Student: The target is a plasmid stabilization protein from Candidatus Roizmanbacteria, possibly just one domain of it: MNYKLFYHPRSLKFLSKIERKTFLDLVEKIDNLIIIPWKIKQEIKKLPTAKNSYRLRVGKIRVVFEINHQNKIIYILDIDYRGNIY

The starting binder is a nanobody: QVQLQESGGGLVQAGGSLTLSCAVSGLTSSDGSIGWFRQAPGKEREFVAAIQLLNSFKYYTDSVKGRFTISRDNAKNTVFLQMNSLKPEDTAVYYCAASRSSDLSSLVKKEDYDYWGQGTQVTVSS

Co-folded model of the target and the binder:
């Protein structure tokens, strides 16, 4: 079962500002979130304050995402550097 | 069948501006991307800028950020590349290309673009 990725506008704004090498590395790892179970499970933390919310670590960058299992949607809610985000 | 035709190339002085156009026909899906690539003599074709059609997300290679702007006229199925503050290093044949992928990782990879125009020459003199 394949999930679909959707990006919040603030996540897209972050992506538009970063260097191409970092952009490519980051979006490739985000694309892999649709393949469950995750190969990089140790880089993913469940967030305690919201249902089905997670944080992916990519170097200095953190990606907050939410999973809707019923509709098979992964929503990329926010992307920022550590210390600026969960 | 998707077809792409570039126009607007030419000779321009350093510091000048030029607008390239890419006329797109046969593209029936709203979830692909249009990209601009360039190839200087003796170099490989390299990514310049792209726009995702569904969400209008735009991405630029590092050397053109702040100088180039990609935009789209949906009514005419035309994608533009406005090039400002041109440098001799921008001299190249510029190609527009189309990808059917909606993945962001495909946006900047020339090998993920399935359809290509014939190219338009841009020459920036010092």
């Amino acid at each position: 079962m394949n999930y679909k990725l959707f990006y919040h506008p603030r996540s897209l704004k972050f992506l538009s500002k970063i260097e191409r090498k970092t952009f490519l590395d980051l979006v490739e790892k985000i694309d892999n979130l649709i393949i469950i179970p995750w190969k990089i499970k140790q880089e993913i933390k469940k967030l305690p304050t919201a249902k089905n919310s997670y944080r992916l670590r990519v170097g200095k960058i953190r990606v907050v995402f939410e999973i809707n299992h019923q509709n098979k949607i992964i929503y990329i809610l926010d992307i920022d550097y550590r210390g600026n985000i969960y | 069948q998707v077809q792409l035709q570039e126009s607007g190339g030419g000779l321009v002085q350093a510091g000048g501006s030029l607008t390239l156009s890419c006329a797109v026909s046969g593209l029936t899906s709203s979830d692909g991307s249009i990209g601009w690539f360039r190839q200087a003599p003796g170099k490989e074709r390299e990514f310049v800028a792209a726009i995702q059609l569904l969400n209008s997300f735009k991405y630029y290679t590092d050397s053109v950020k702040g100088r180039f702007t990609i935009s789209r006229d949906n009514a005419k199925n035309t994608v533009f590349l406005q090039m400002n503050s041109l440098k001799p290093e921008d001299t190249a044949v510029y190609y527009c290309a189309a990808s059917r992928s909606s993945d962001l990782s495909s946006l900047v990879k020339k090998e993920d673009y399935d359809y290509w125009g014939q190219g338009t020459q841009v020459t920036v003199s010092s």

Where do they meet?

Tutor: Mostly along the target's helices, where hydrophobic Leu12, Leu15, Phe23, Leu24 and Val27 lie near charged Arg20, Glu28 and Asp31. The site also takes in a strand, Lys4 to Tyr7, and a loop, Ile18 and Glu19. The nanobody uses CDR2, CDR3 and a little framework. Numbering is sequential along each chain, not by an antibody scheme. All structures and binding effects here are computed, and none has been tested experimentally.

Student: The first round changes the binder by Asn55Ile + Phe57Pro + Leu104Arg. What happens?

Tutor: In CDR2, Asn55 grazes target Leu12, and Phe57 rests against Leu12, Leu15, Ser16 and Phe23. In CDR3, Leu104 meets target Tyr7 and Val27. The variant badly underperforms in silico, with no reliable placement. Losing two hydrophobic contact residues together is a plausible cause.

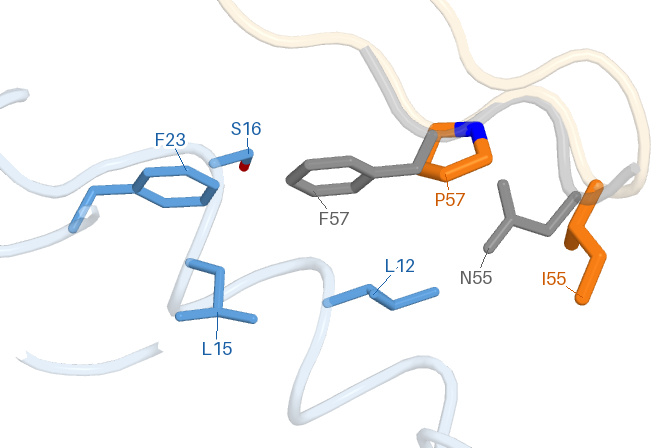
Phe57Pro and Asn55Ile overlaid on the earlier pose near Leu12, Leu15, Ser16 and Phe23, with old side chains gray, new ones orange and target residues blue. Each close-up shows one of several predicted models, with close polar atoms joined by dashes; the text counts only contacts that most of the models share.

Student: And Phe57Leu + Leu104Asp?

Tutor: These alter the same two hydrophobic contacts. The pair is predicted to be very damaging, leaving the binding mode uncertain. Leucine keeps position 57 nonpolar, so I suspect the aspartate, a charge placed against target Val27 and near target Asp31.

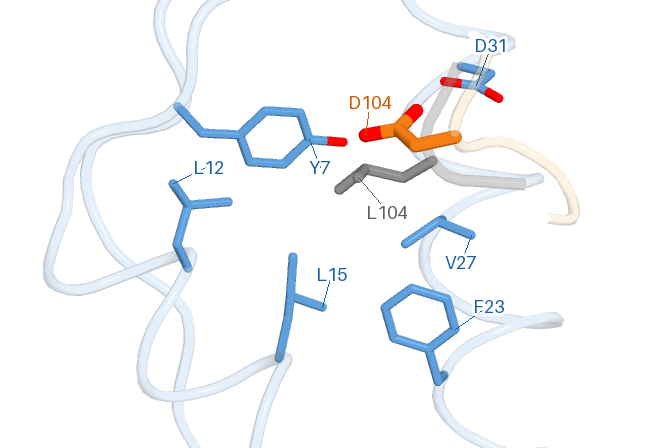
Leu104Asp overlaid on the earlier pose, with target Tyr7, Val27 and Asp31.

Student: What about Phe57Ile + Tyr59Gln?

Tutor: Like Phe57, CDR2's Tyr59 touches target Ser16 and Phe23. It also lies against Arg20 and hydrogen-bonds to the backbone of Ile18, Glu19 and Arg20. The modelled interaction gets much weaker, and no dependable complex emerges. Glutamine can hydrogen-bond, but probably cannot replace the ring's surface and reach.

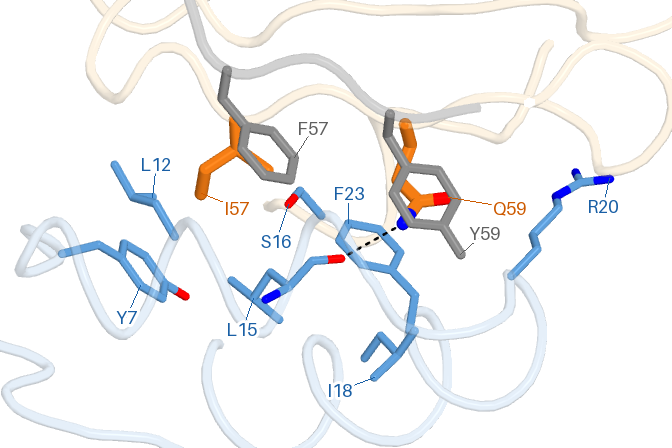
Tyr59Gln and Phe57Ile beside target Leu15, Ile18, Arg20 and Phe23.

Student: Ser102Phe + Lys109Asn?

Tutor: Both are in CDR3. Ser102 has no lasting target contact, while Lys109 lies along target Leu24 and forms a salt bridge with Glu28. In silico, this underperforms by a wide margin. Phe102 finds no steady partner, and Asn109 only brushes Arg20 and Leu24. The lost salt bridge is the likeliest explanation.

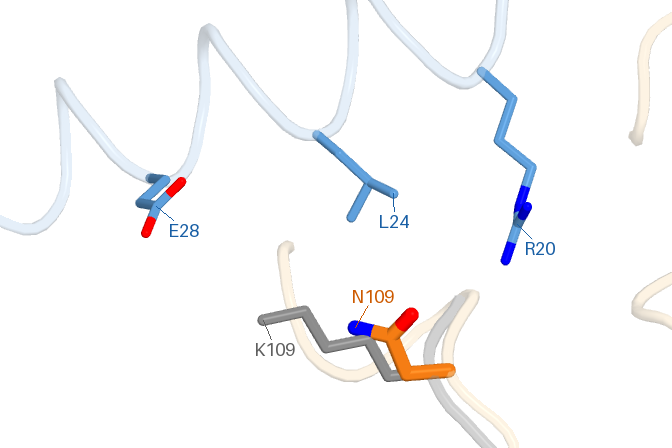
Lys109Asn with target Arg20, Leu24 and Glu28.

Student: How does Phe57His + Tyr59Gln + Val108Met fare?

Tutor: Besides the two CDR2 rings, this replaces CDR3's Val108, which nestles against target Arg20, Phe23 and Leu24 and hydrogen-bonds to Arg20 through its backbone. The prediction is heavy damage, with no clear docking position. All three residues border Phe23, so packing there may suffer.

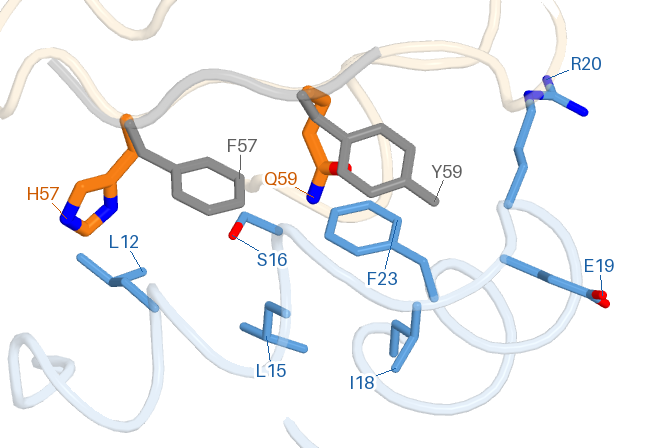
Tyr59Gln and Phe57His overlaid on the earlier pose, near target Leu15, Arg20 and Phe23.

Student: Ser102Thr + Asp103Ser + Ser106Ala?

Tutor: Of these CDR3 residues, only Asp103 has a consistent target neighbour, the equally negative Asp31. The set is predicted to be tolerated, with no real change. Ser103 hydrogen-bonds to that aspartate, while Thr102 and Ala106 stay out of contact. Easing the repulsion brings no evident gain, so the starting sequence remains the working design.

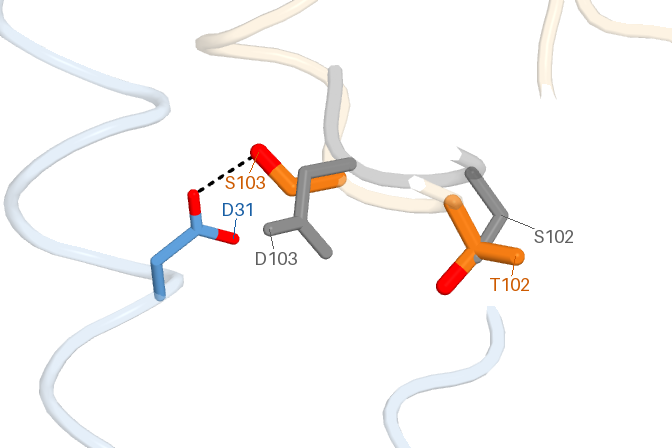
Asp103Ser and Ser102Thr with target Asp31.

Student: Then Ser105Tyr + Lys109Met?

Tutor: CDR3's Ser105 sits against target Val27 and Glu28 and hydrogen-bonds to Asp31, and Lys109 pairs with Glu28. The modelled interaction weakens sharply, and the arrangement becomes unreliable. Tyrosine may be too bulky, and methionine mimics lysine's length without its charge.

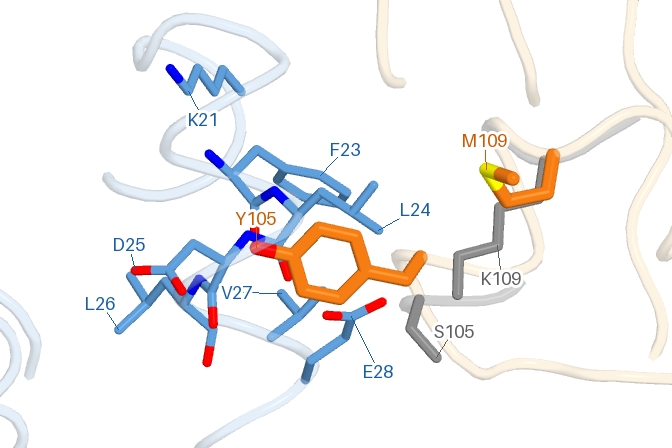
Ser105Tyr and Lys109Met overlaid on the earlier pose, beside target Leu24, Val27 and Glu28.

Student: What of Asp103Ser + Leu104Asn + Ser105Asp?

Tutor: This stretch faces target Tyr7, Val27, Glu28 and Asp31. The variant greatly underperforms in silico and cannot be placed with confidence. Since Asp103Ser was tolerated earlier, suspicion falls on the others: Asn104 gives up a hydrophobic side chain, and Asp105 brings negative charge to an acidic patch.

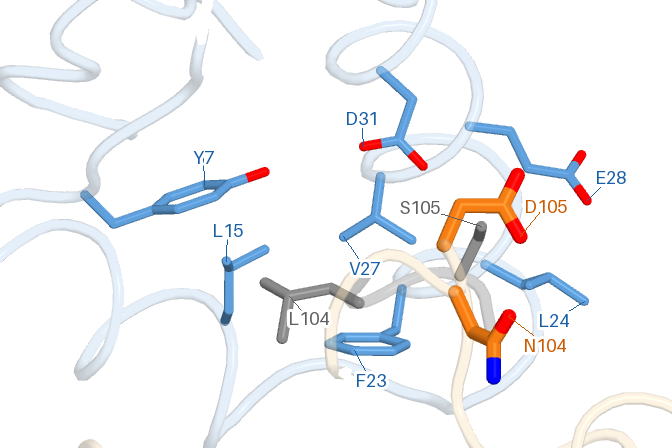
Leu104Asn and Ser105Asp overlaid on the earlier pose, with target Tyr7, Val27, Glu28 and Asp31.

Student: Asp31Val + Leu54Arg + Asn55Leu?

Tutor: The binder's own Asp31, in CDR1, and Leu54, in CDR2, make no regular target contact, and Asn55 only skims target Leu12. This outperforms the start in silico and becomes the working design. Val31 remains out of contact. Arg54 lies against target Lys4, despite their matching charges, and hydrogen-bonds to the Leu5 backbone, while Leu55 meets Tyr7. Extending the interface onto the strand probably helps, though no substitution can be credited separately.

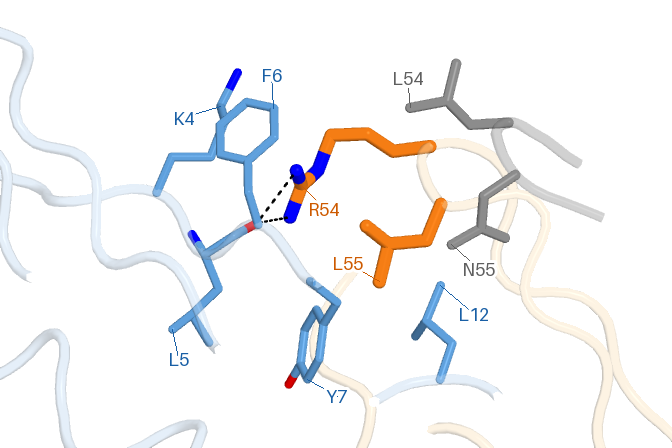
Leu54Arg and Asn55Leu with target Lys4, Leu5, Tyr7 and Leu12.

Student: From there, Tyr59Leu + Ser105His?

Tutor: Tyr59 links the target's helices and loop, and Ser105 hydrogen-bonds to target Asp31 through both side chain and backbone. The modelled interaction gets far weaker. Leu59 keeps only Phe23, losing the loop hydrogen bonds. His105 still touches Val27 and bonds to Asp31, but loses Glu28 and the backbone bond. Binder Val108 also leaves target Phe23, and Lys109 leaves Leu24, suggesting a wider loosening.

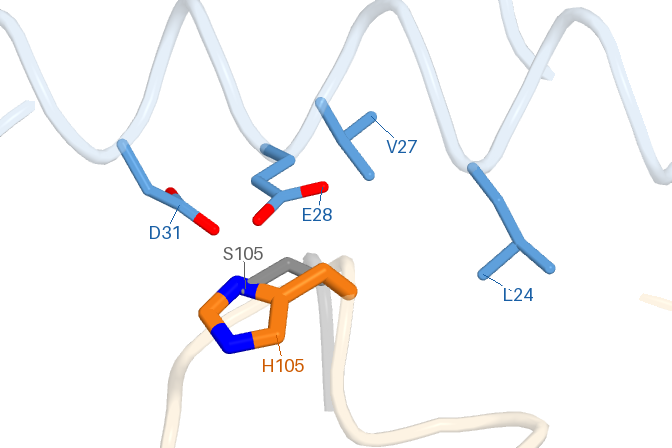
Ser105His with target Leu24, Val27, Glu28 and Asp31.

Student: Ser105Asn + Val108Leu + Lys109Phe?

Tutor: These three line the target helix from Arg20 to Asp31. Severe damage is predicted, with no trustworthy complex. Each side chain grows bulkier and the charge partner for Glu28 disappears, so crowding and lost attraction may both contribute.

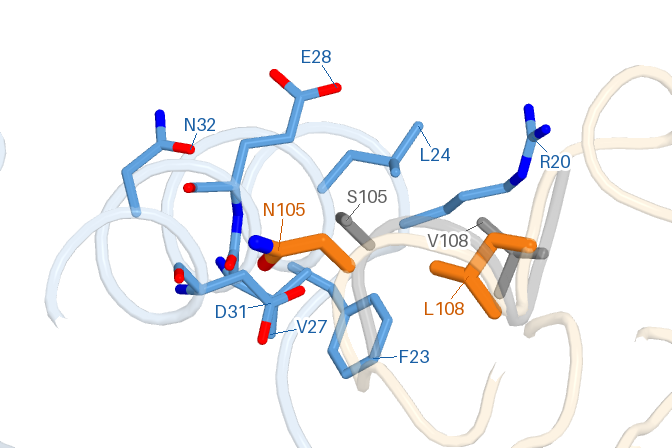
Ser105Asn and Val108Leu overlaid on the earlier pose, along target Arg20, Phe23, Val27 and Asp31.

Student: And Leu55Arg + Leu104Met?

Tutor: Both leucines touch target Tyr7. Leu104 also contacts Val27, and in this design its backbone bonds to Asp31. The pair falls far short of the working design in silico, with no settled orientation. Methionine is still hydrophobic, so either leucine's shape matters or arginine suits the Tyr7 surface poorly.

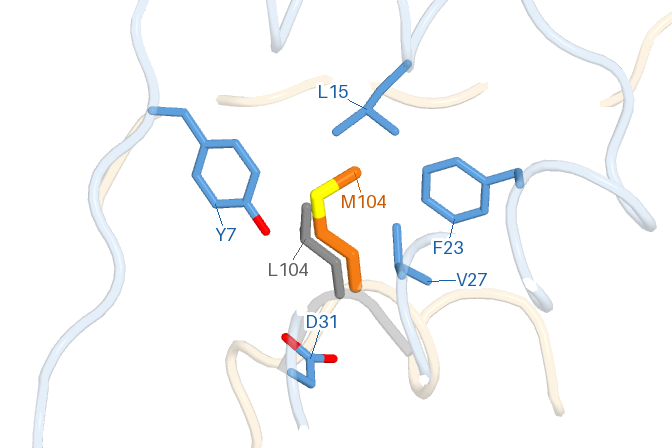
Leu104Met overlaid on the earlier pose, near target Tyr7, Phe23 and Val27.

Student: Phe57Thr + Val108Glu + Lys109Glu?

Tutor: Phe57 and Val108 flank target Phe23, and Lys109 pairs with Glu28. Modelled binding gets much weaker, and the docking is unresolved. Presumably the hydrophobic patch loses its cover while the salt bridge turns into repulsion.

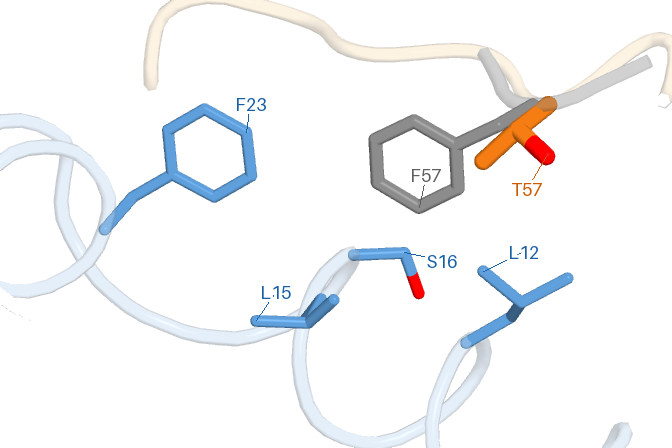
Phe57Thr overlaid on the earlier pose, with target Leu12, Leu15, Ser16 and Phe23.

Student: What does Tyr59Ser + Ser105Phe + Lys109Glu do?

Tutor: The original residues supply polar links to the target's loop, Asp31 and Glu28, respectively. Replacing them is predicted to be highly damaging, and no convincing fit appears. Serine is probably too short for the loop, phenylalanine lacks a hydroxyl, and glutamate should repel Glu28.

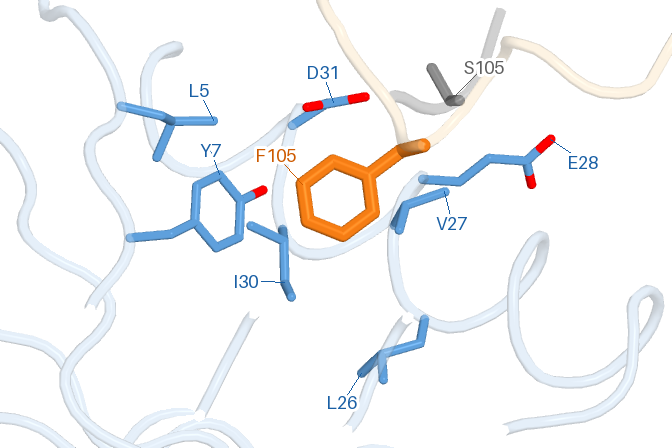
Ser105Phe overlaid on the earlier pose, beside target Val27, Glu28 and Asp31.

Student: Ser102Glu + Asp103Leu?

Tutor: Ser102 has no stable contact, and Asp103 now presses against the like-charged target Asp31. The pair is predicted to be advantageous and joins the working design. Glu102 lightly touches target Lys4, and Leu103 rests on Asp31 without repulsion, although binder Val108 loses its packing with Arg20. Removing that charge in the earlier serine variant made little difference, so leucine's larger surface or glutamate's attraction to Lys4 may matter.

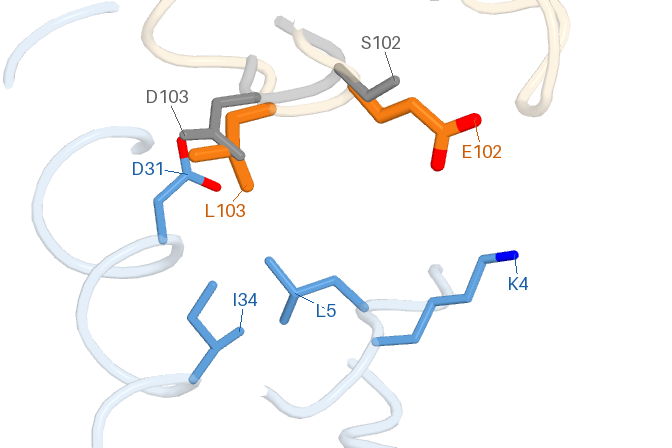
Asp103Leu and Ser102Glu with target Lys4, Leu5, Asp31 and Ile34.

Student: Leu103Val + Leu104Phe + Ser105Arg?

Tutor: Leu103 and Ser105 contact target Asp31, with Leu104 on Tyr7 and Val27. This underperforms heavily in silico, without a credible placement. Arginine might seem suited to an acidic patch, but it and phenylalanine may need more room than there is.

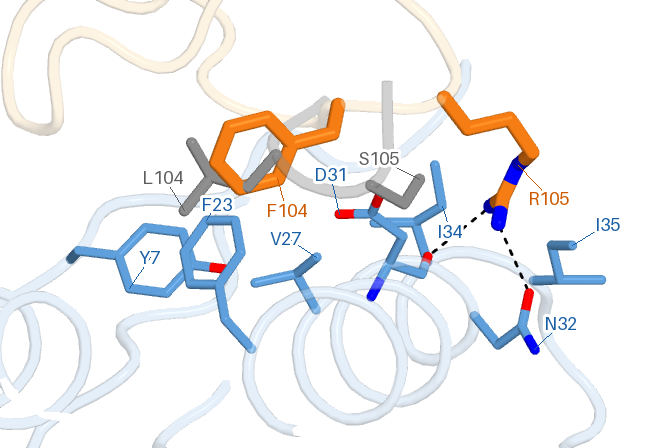
Leu104Phe and Ser105Arg near target Tyr7, Val27 and Asp31.

Student: Phe57Leu + Glu102Asp?

Tutor: Phe57 covers the target's Leu12, Leu15, Ser16 and Phe23, while Glu102 grazes Lys4. The modelled interaction is about unchanged, and the working design stays as it is. Leu57 keeps all but Leu15, which binder Tyr59 picks up. Asp102 still brushes Lys4, and framework Asp62 regains a hydrogen bond to the target's Arg20 backbone. Position 57 apparently need not be aromatic here, which supports suspecting Leu104Asp in the second round.

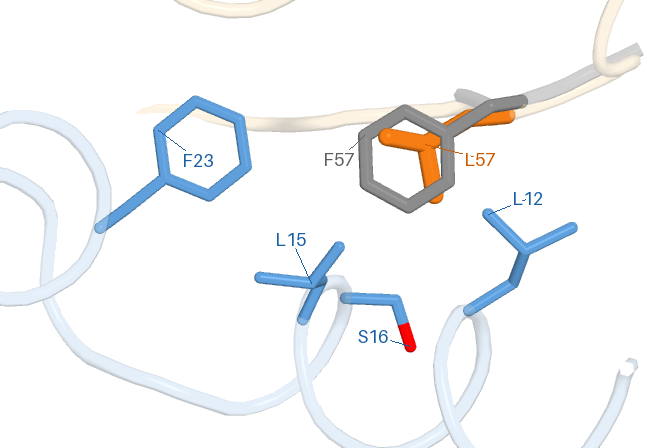
Phe57Leu with target Leu12, Leu15, Ser16 and Phe23.

Student: Tyr59Asn + Ser105Val + Lys109Ile?

Tutor: These again replace the partners of the target's loop, Asp31 and Glu28. A large loss is predicted, and the binder's position is ambiguous. Valine and isoleucine cannot make those side-chain polar bonds, and asparagine probably lacks tyrosine's reach.

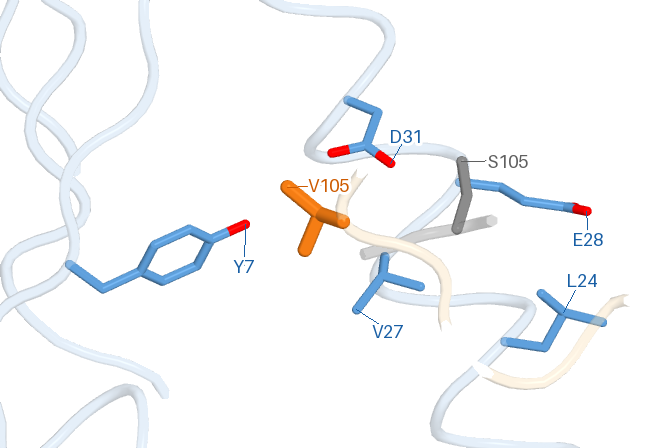
Ser105Val overlaid on the earlier pose, near target Val27, Glu28 and Asp31.

Student: And Phe57Met + Leu104Asn?

Tutor: Phe57 occupies the patch around target Leu15 and Phe23, and Leu104 the one at Tyr7 and Val27. The modelled interaction gets far weaker, with no well-defined complex. As position 57 accepted another nonpolar residue, polar Asn104 is the stronger suspect, though unproven.

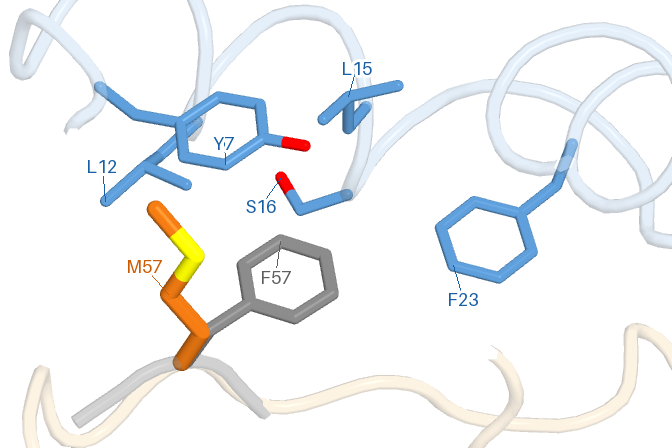
Phe57Met overlaid on the earlier pose, with target Leu12, Leu15, Ser16 and Phe23.

Student: Which design is best overall?

Tutor: The one carrying Asp31Val + Leu54Arg + Asn55Leu + Ser102Glu + Asp103Leu. It far outperforms the start in silico, and its interface is predicted with confidence.

Its sequence is: QVQLQESGGGLVQAGGSLTLSCAVSGLTSSVGSIGWFRQAPGKEREFVAAIQLRLSFKYYTDSVKGRFTISRDNAKNTVFLQMNSLKPEDTAVYYCAASRSELLSSLVKKEDYDYWGQGTQVTVSS

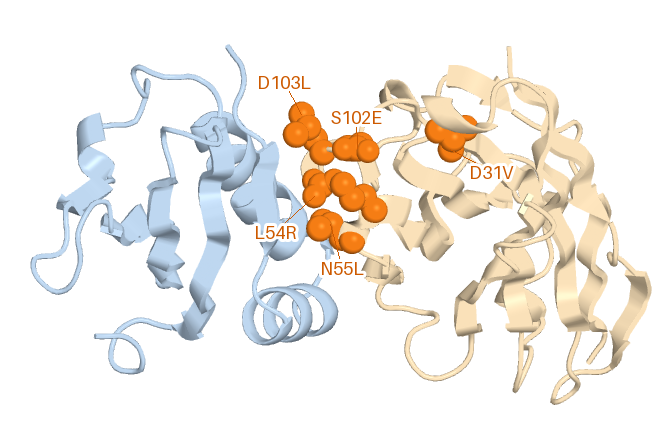
The whole final complex, with the target pale blue, the binder pale orange and side chains that differ from the start as orange spheres.

Student: So what does this target want from a binder?

Tutor: The predictions favor a preserved core with additions at its edge. In the binder's core, that means phenylalanine or leucine at 57, Leu104 and compact Val108 against the target's hydrophobic surface. It also means Tyr59 for the loop backbone, small, polar Ser105 for target Asp31, and positive Lys109 for Glu28. Framework Lys65 adds a bond to the target's Ile18 backbone.

At the edge, they favor Arg54 and Leu55 along the target strand, an acidic residue at 102 near Lys4, and Leu103 against Asp31.

They disfavor polar or charged residues at 104, extra bulk at 105 or 108, and losing the tyrosine at 59 or the positive charge at 109. Because substitutions always came in groups, each single-position preference remains an inference.